User: A tyrosine on a helix of this target, a site-specific integrase from Bacilli, lies right under my 64-residue minibinder. What surrounds it?

The target: MEYKKSVMPYLIYLMLKTGLRVGEALALTWKEVDFSNKTIYTFKRIDSAKHIDSGKPKTPYSVREIPISDDLIQVLHKLHQEQEEADIIKLADGLIFFDKRYGLPTNNGINKALKVYLTKLNITPLIVVTGCRHTYACVLLANKVDIAVVAKNLGHKNIQRIIDTYGHILQELQEVENEATRKVLQYF

The starting binder: MKKRKLIKKFLKKFKKGLKEVRKSKNKKTRKQITKILKLKFMILLYLFDDEDDYFKDIKKFIKE

Folding the sequences together gives this model.
């Protein structure tokens, strides 16, 4: 009865920490995780609704290397060890989020897991799977990560989508940026 | 006991994150980031905490 640790918590944690689209996360294999340099390389996407590789090439900007934190490294190490011990890696053809029993998650499955977790925490409103990527972006912008860097990590050609989607956060930071501007101009 | 040390490290980072969030002047941003910190920490506990009794208070803290 201790098979409650499916790939869902690992997948949700990764999406919150990388901002990957669901299809990008589902397409990850262990080959794309660089534990030494602490990066994830994404270059393809799986259609989560159909559980198939779409075969479509991504835009050049969707192919990217994303830096990852030490806590995500520890989460991924734990999953890697569990899959090695269960002989899943060869069966899954190296896919990180392959569940031995159920295969790859679906959007509906991920949303159900999010609902369970958020309900346990009394968090409202609930976040759906696409909200993980929005949350990643919001956290970075609110902590003053360069908007061009955020766009790059999300796989966008330029910052226009960030402005269109997250302009309210950028407006809320404007007075801090205005004050930083005034401070610099004191010396010139 | 490595698991206990690791969970204490996660808790320390979670508490530090809550302190940093309180410095934000924007109420919506504080609420959103707080939700994410709680979710991330609950997932870490779910994945790494096999110990039952002495982490129960920590699990309650996340729910509250």
């Amino acid at each position: 009865m201790e098979y409650k640790k499916s790939v869902m918590p690992y997948l949700i944690y990764l999406m919150l920490k990388t901002g990957l689209r669901v299809g990008e996360a589902l397409a990850l294999t262990w080959k794309e995780v660089d534990f030494s340099n602490k990066t994830i390389y994404t270059f393809k996407r799986i259609d989560s609704a159909k559980h198939i590789d779409s075969g479509k090439p991504k835009t050049p900007y969707s192919v990217r290397e994303i830096p990852i934190s030490d806590d995500l490294i520890q989460v991924l190490h734990k999953l890697h060890q569990e899959q090695e011990e269960a002989d899943i890696i060869k069966l899954a053809d190296g896919l990180i989020f392959f569940d031995k029993r159920y295969g790859l998650p679906t959007n509906n499955g991920i949303n159900k897991a999010l609902k369970v977790y958020l309900t346990k925490l009394n968090i409202t409103p609930l976040i759906v799977v696409t909200g993980c990527r929005h949350t990643y972006a919001c956290v970075l912008l609110a902590n003053k990560v360069d908007i061009a860097v955020v766009a790059k990590n999300l796989g966008h050609k330029n910052i226009q989508r960030i402005i269109d989607t997250y302009g309210h956060i950028l407006q809320e930071l404007q007075e801090v940026e205005n004050e930083a501007t005034r401070k610099v101009l004191q010396y010139f | 006991m490595k698991k206990r040390k690791l969970i204490k490290k996660f808790l320390k980072k979670f508490k530090k994150g809550l302190k940093e969030v309180r410095k934000s002047k924007n109420k919506k941003t504080r609420k959103q980031i707080t939700k994410i910190l709680k979710l991330k920490f609950m997932i870490l506990l779910y994945l790494f905490d096999d110990e039952d009794d002495y982490f129960k208070d920590i699990k309650k803290f996340i729910k509250e």

Model: That is the target's Y13, amid a largely nonpolar surface that includes P9, I12, L16 and Y117. The binder's second helix lies across it, running from the target's E172 toward V75 and K78. All structures and effects here are model predictions, plausible but unverified.

User: Call the best design so far the reference. Does I43L with L47I bind more tightly or loosely than the start?

Model: More tightly, by prediction, so this becomes the reference. Both swaps reshape nonpolar side chains on the second helix. L43 keeps the target's P9, I12 and Y13 and adds Y117, while I47 keeps its packing but drops a backbone hydrogen bond to K78. The binder's Y46 also reaches Y117 and K120. A closer fit may explain the gain, though neither swap is isolated.

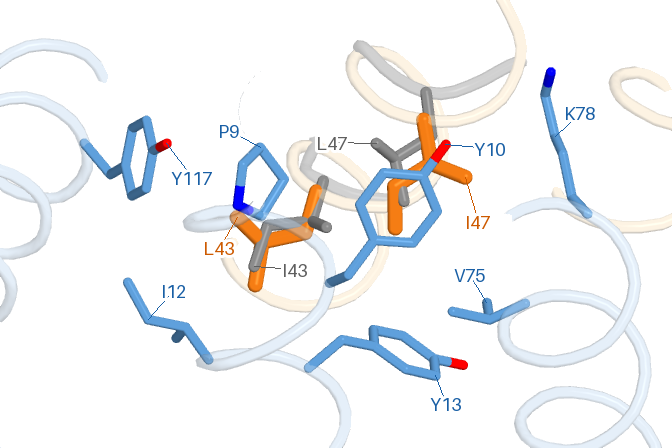
I43L and L47I by the target's P9, Y13, V75 and Y117, with old side chains gray, new ones orange and target residues blue. These views use one predicted model apiece and draw its polar contacts as dashes; the discussion ignores those that don't recur across predictions.

User: Is L6V with M42L worse than the reference?

Model: No, it is predicted to be equivalent, and the reference stays. Position 6, on the first helix, only grazes the target's Q74 either way. Leucine at 42 covers the target's Y117 and L121 much as methionine does.

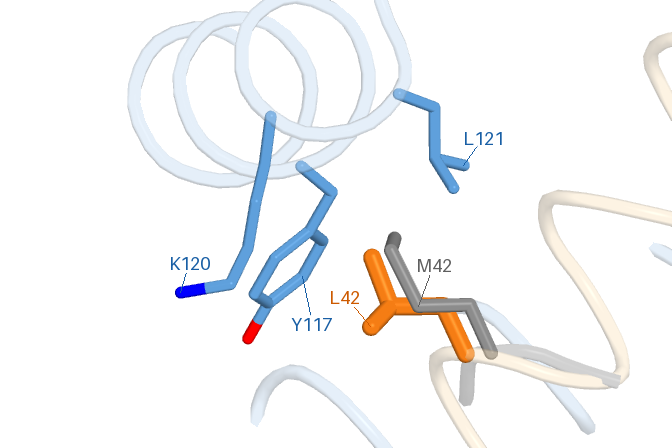
M42L beside the target's Y117, K120 and L121.

User: Would M42L with I62V strengthen the grip?

Model: No, predicted binding stays roughly level, so neither is kept. The shorter V62, on the third helix, nearly leaves the target's L121, but the binder's I58 picks it up, perhaps compensating.

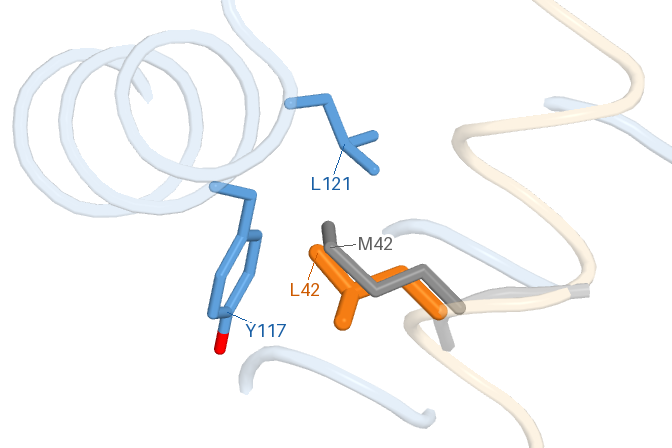
M42L against the target's Y117 and L121.

User: Is I33Y with K35N stronger or weaker?

Model: Neither, it is modelled about on par, and the reference holds. Position 33 merely brushes the target around V139 and A142, even as tyrosine. N35 stays on the target's I123 but loses lysine's hydrogen bond to the T124 backbone, which therefore looks dispensable.

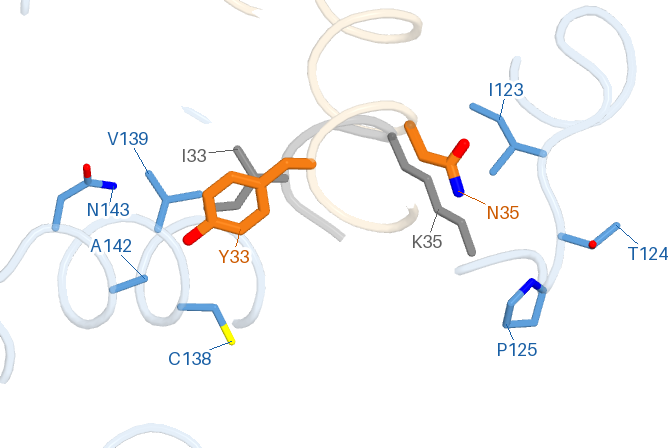
I33Y and K35N near the target's I123, T124, V139 and A142.

User: Is F10M with F48M tighter or looser?

Model: Looser, the prediction says. The binder's position 10 slips off the target's Q74, and M48 retains only K78 where phenylalanine also covers Q74 and V75. Flexible methionines probably cover this patch less well than flat rings.

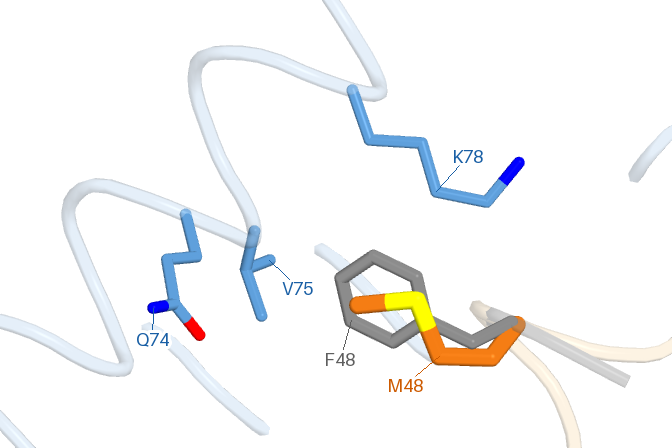
F48M by the target's Q74, V75 and K78.

User: Is N26M with I47Y worse?

Model: Yes, it is predicted to be far worse. M26, in a loop, trades a hydrogen bond to the target's E172 for wider packing on A142, L173 and V176. Y47 hydrogen-bonds to the Q74 backbone but loses P9, and the binder's F48 leaves Q74 and V75. The bulky tyrosine may be displacing its neighbor.

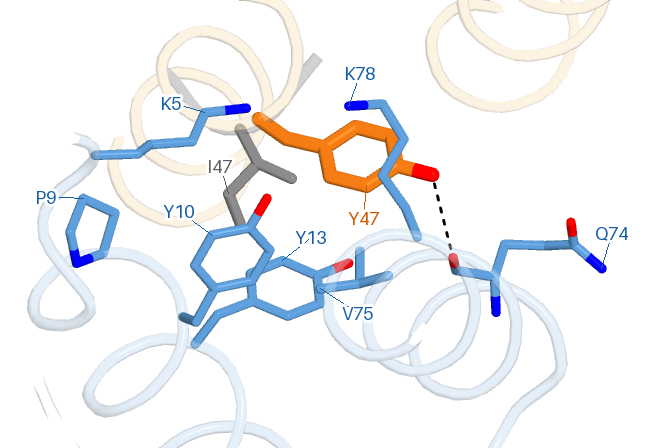
I47Y among the target's P9, Y10, Q74, V75 and K78.

User: Would K35R with F48L firm up the grip?

Model: No, it weakens the computed grip. R35 repeats lysine's contacts with the target's I123 and T124, whereas L48 keeps Q74 but loses V75 and K78. That makes the missing ring the likelier cause.

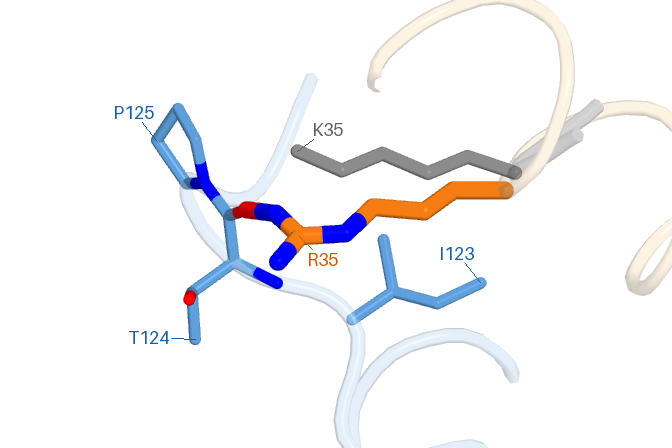
K35R beside the target's I123, T124 and P125.

User: Is K35T with L43F a stronger or weaker binder?

Model: Weaker, as modelled. Both new residues keep their predecessors' partners, but the binder's L39 loses the target's L121, and Y46 loses Y117 and K120. The larger F43 may be nudging the helix away.

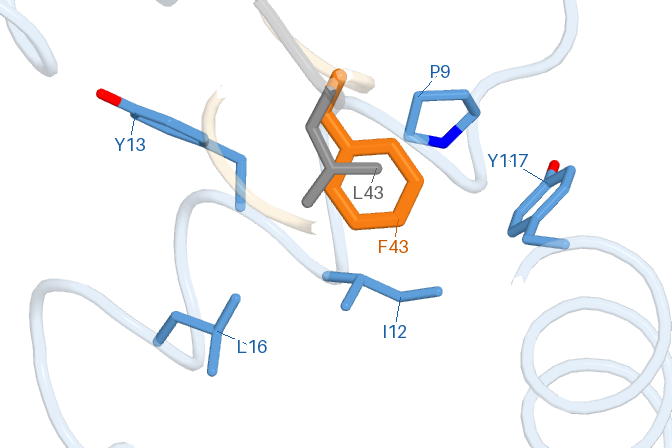
L43F among the target's P9, I12, Y13 and Y117.

User: Does L43V with I47K bind more tightly or loosely?

Model: Far more loosely by prediction, with no reliable placement from which to read contacts. Valine shortens the side chain facing the target's I12 and Y13, and lysine brings a positive charge near K5 and K78. Either could be costly.

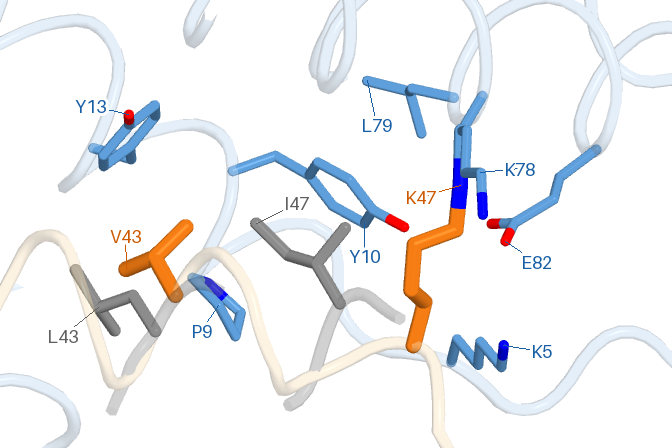
L43V and I47K with the target's K5, P9, Y13 and K78.

User: Is N26Y with L39W worse than the reference?

Model: Yes, much worse in the model, despite new contacts. Y26 hydrogen-bonds to the target's K144 and E177. W39, midway along the second helix, keeps L16 and L118 and reaches I12, L114, I123 and I127, but loses L121, while the binder's K35 leaves I123. Tryptophan may crowd this hollow, though Y26 could share the blame.

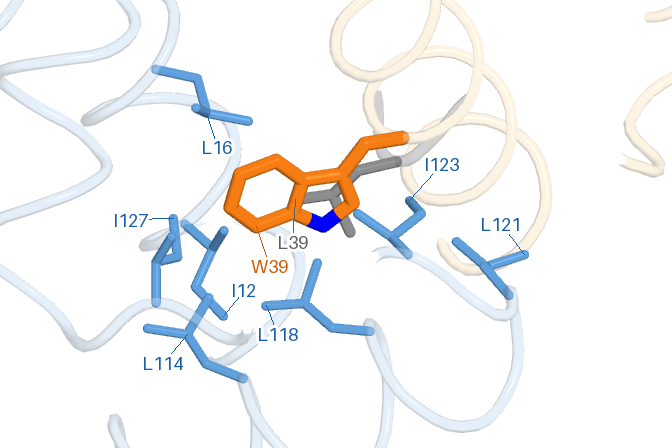
L39W among the target's I12, L16, L114, L118 and L121.

User: Would L43V with I47Y strengthen binding?

Model: No, predicted binding weakens sharply, and the model cannot settle on a placement. Shrinking 43 while enlarging 47 plausibly spoils the fit around the target's P9. Each swap has also fared badly in another pairing.

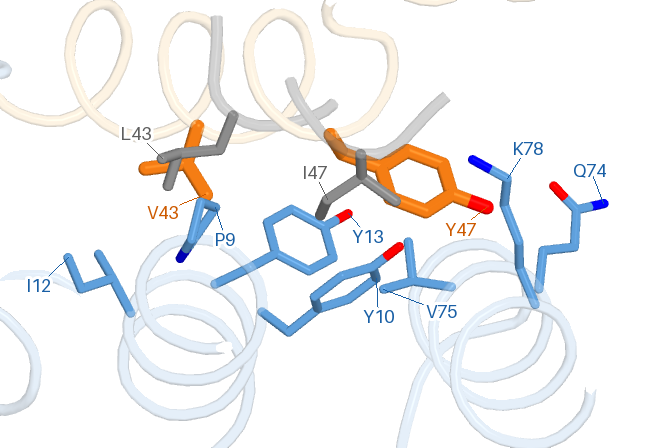
L43V and I47Y with the target's P9, Y10, Y13 and V75.

User: Is K40F with L43K stronger or weaker?

Model: Far weaker by prediction, again without a trustworthy pose. F40 removes a positive charge near the target's K17, but K43 puts one where leucine meets P9, I12, Y13 and Y117. Burying that charge is the likelier problem.

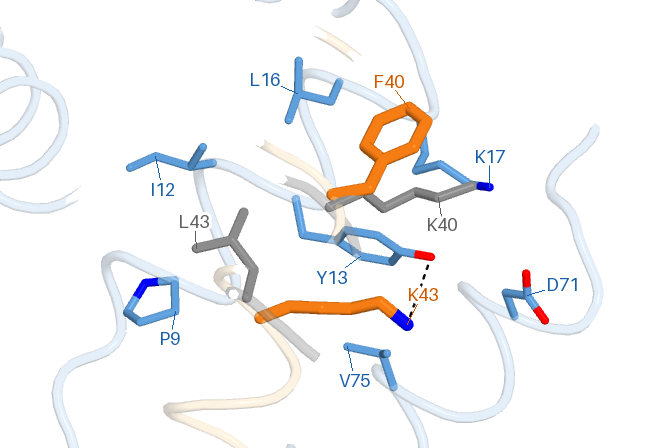
K40F and L43K with the target's I12, Y13, L16 and K17.

User: Is L6Y with L43F tighter or looser?

Model: It is computed to be much looser. Y6 finds no lasting partner, and with F43 the binder's L39 and Y46 again lose the target's L121, Y117 and K120. The contacts don't explain why this drop exceeds the earlier one with F43.

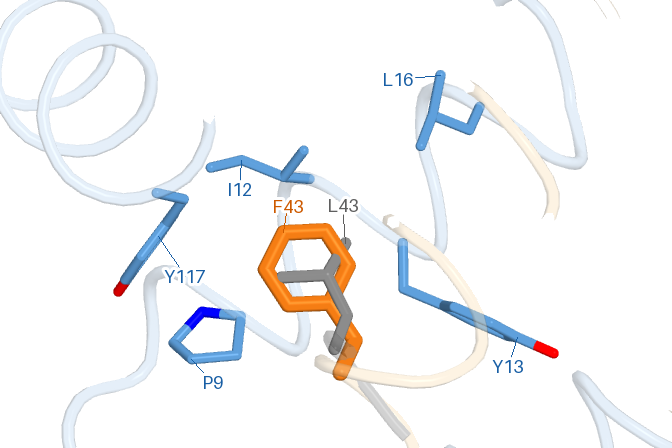
L43F facing the target's I12, Y13, L16 and Y117.

User: Is F10Y with N26L worse?

Model: No, it is predicted to be better and becomes the reference. The binder's Y10 keeps a ring and adds a hydrogen bond to the target's Q74. L26 gives up its hydrogen bond to E172 but packs on A142, E172, L173 and V176, while the backbone of the binder's K27 and K28 bonds to E172. Either swap may help. M26 has the same partners as L26, which suggests I47Y drives that earlier loss.

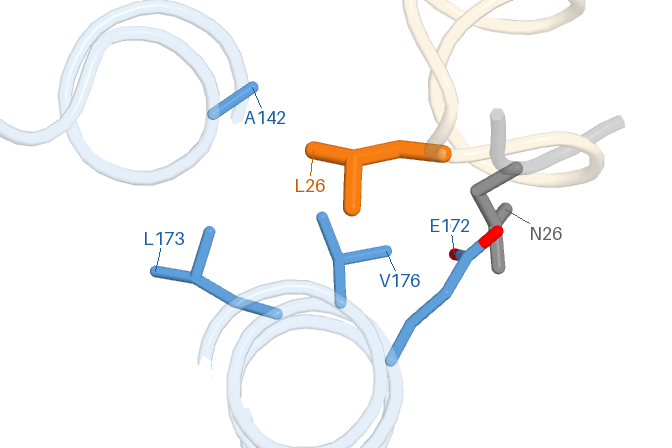
N26L against the target's A142, E172, L173 and V176.

User: Would K9V with L43F improve the grip?

Model: No, the predicted grip weakens. V9 loses a faint touch on the target's Q74, and the binder's Y10 loses its hydrogen bond there. F43 leaves the target's P9, and the binder's L39 once more loses L121, consistent with the ring being too large.

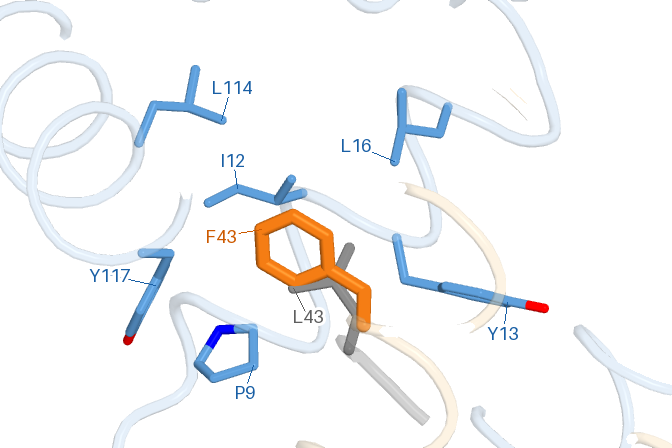
L43F near the target's P9, I12, Y13 and Y117.

User: Is K28R with F55L stronger or weaker?

Model: Stronger by prediction, making it the new reference. R28 keeps the same backbone hydrogen bond to the target's E172, and L55, in a loop, just skims K120. Elsewhere the binder's K13 gains a salt bridge to the target's D71, though its K3 nears the like-charged K78. The swapped residues' own contacts don't explain the gain.

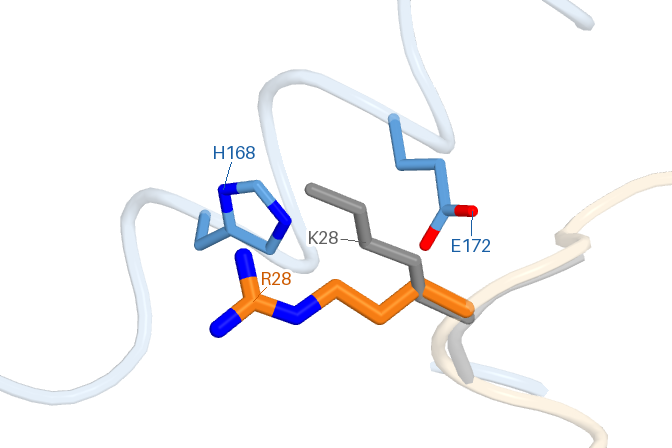
K28R by the target's H168 and E172.

User: Is T29I with Q32I tighter or looser?

Model: Far looser, as predicted. Near the start of the second helix, I29 gains packing on the target's A142, I169 and L173, and I32 on C138. But threonine's side-chain hydrogen bond to E172 goes, as do the salt bridge to D71 and the binder's L26 contact with A142. Extra nonpolar contact apparently cannot make up for these losses.

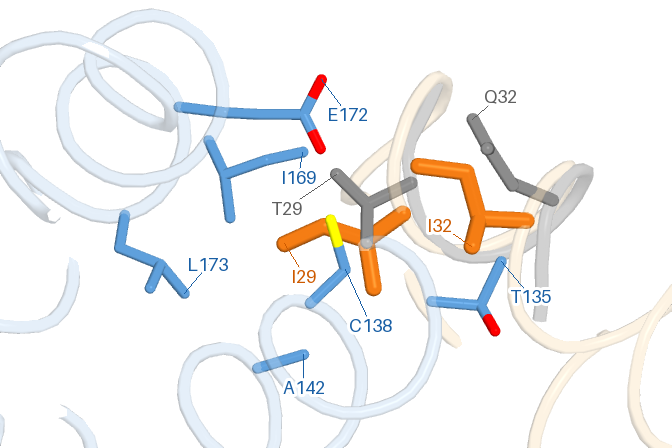
T29I and Q32I near the target's C138, A142, I169 and E172.

User: Which design comes out best, and what does this target want?

Model: The best carries F10Y, N26L, K28R, I43L, L47I and F55L. It is predicted to bind far better than the start, with a confidently modelled interface.

Its sequence: MKKRKLIKKYLKKFKKGLKEVRKSKLKRTRKQITKILKLKFMLLLYIFDDEDDYLKDIKKFIKE

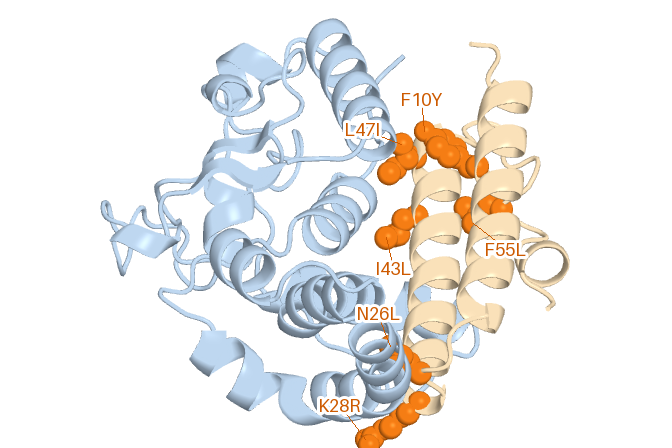
The final complex, with the target pale blue, the binder pale orange and side chains that differ from the start as orange spheres.

Since the swaps come in pairs, preferences at single positions are inferences. The predictions favor medium-sized nonpolar side chains along the binder's second helix: L39 on the target's L16, L118 and L121, L43 on P9, I12, Y13 and Y117, and I47 on P9, Y10 and V75. They favor rings near the target's Q74, with phenylalanine at binder position 48 and tyrosine at 10. Around the target's E172, they favor leucine at 26 and threonine's hydroxyl at 29, supported by backbone hydrogen bonds.

Binder positions 33, 35, 42 and 62 appear to tolerate some change. The predictions argue against aromatic bulk at 39, 43 or 47, lysine at 43 or 47, valine at 43, and isoleucines at 29 and 32 together.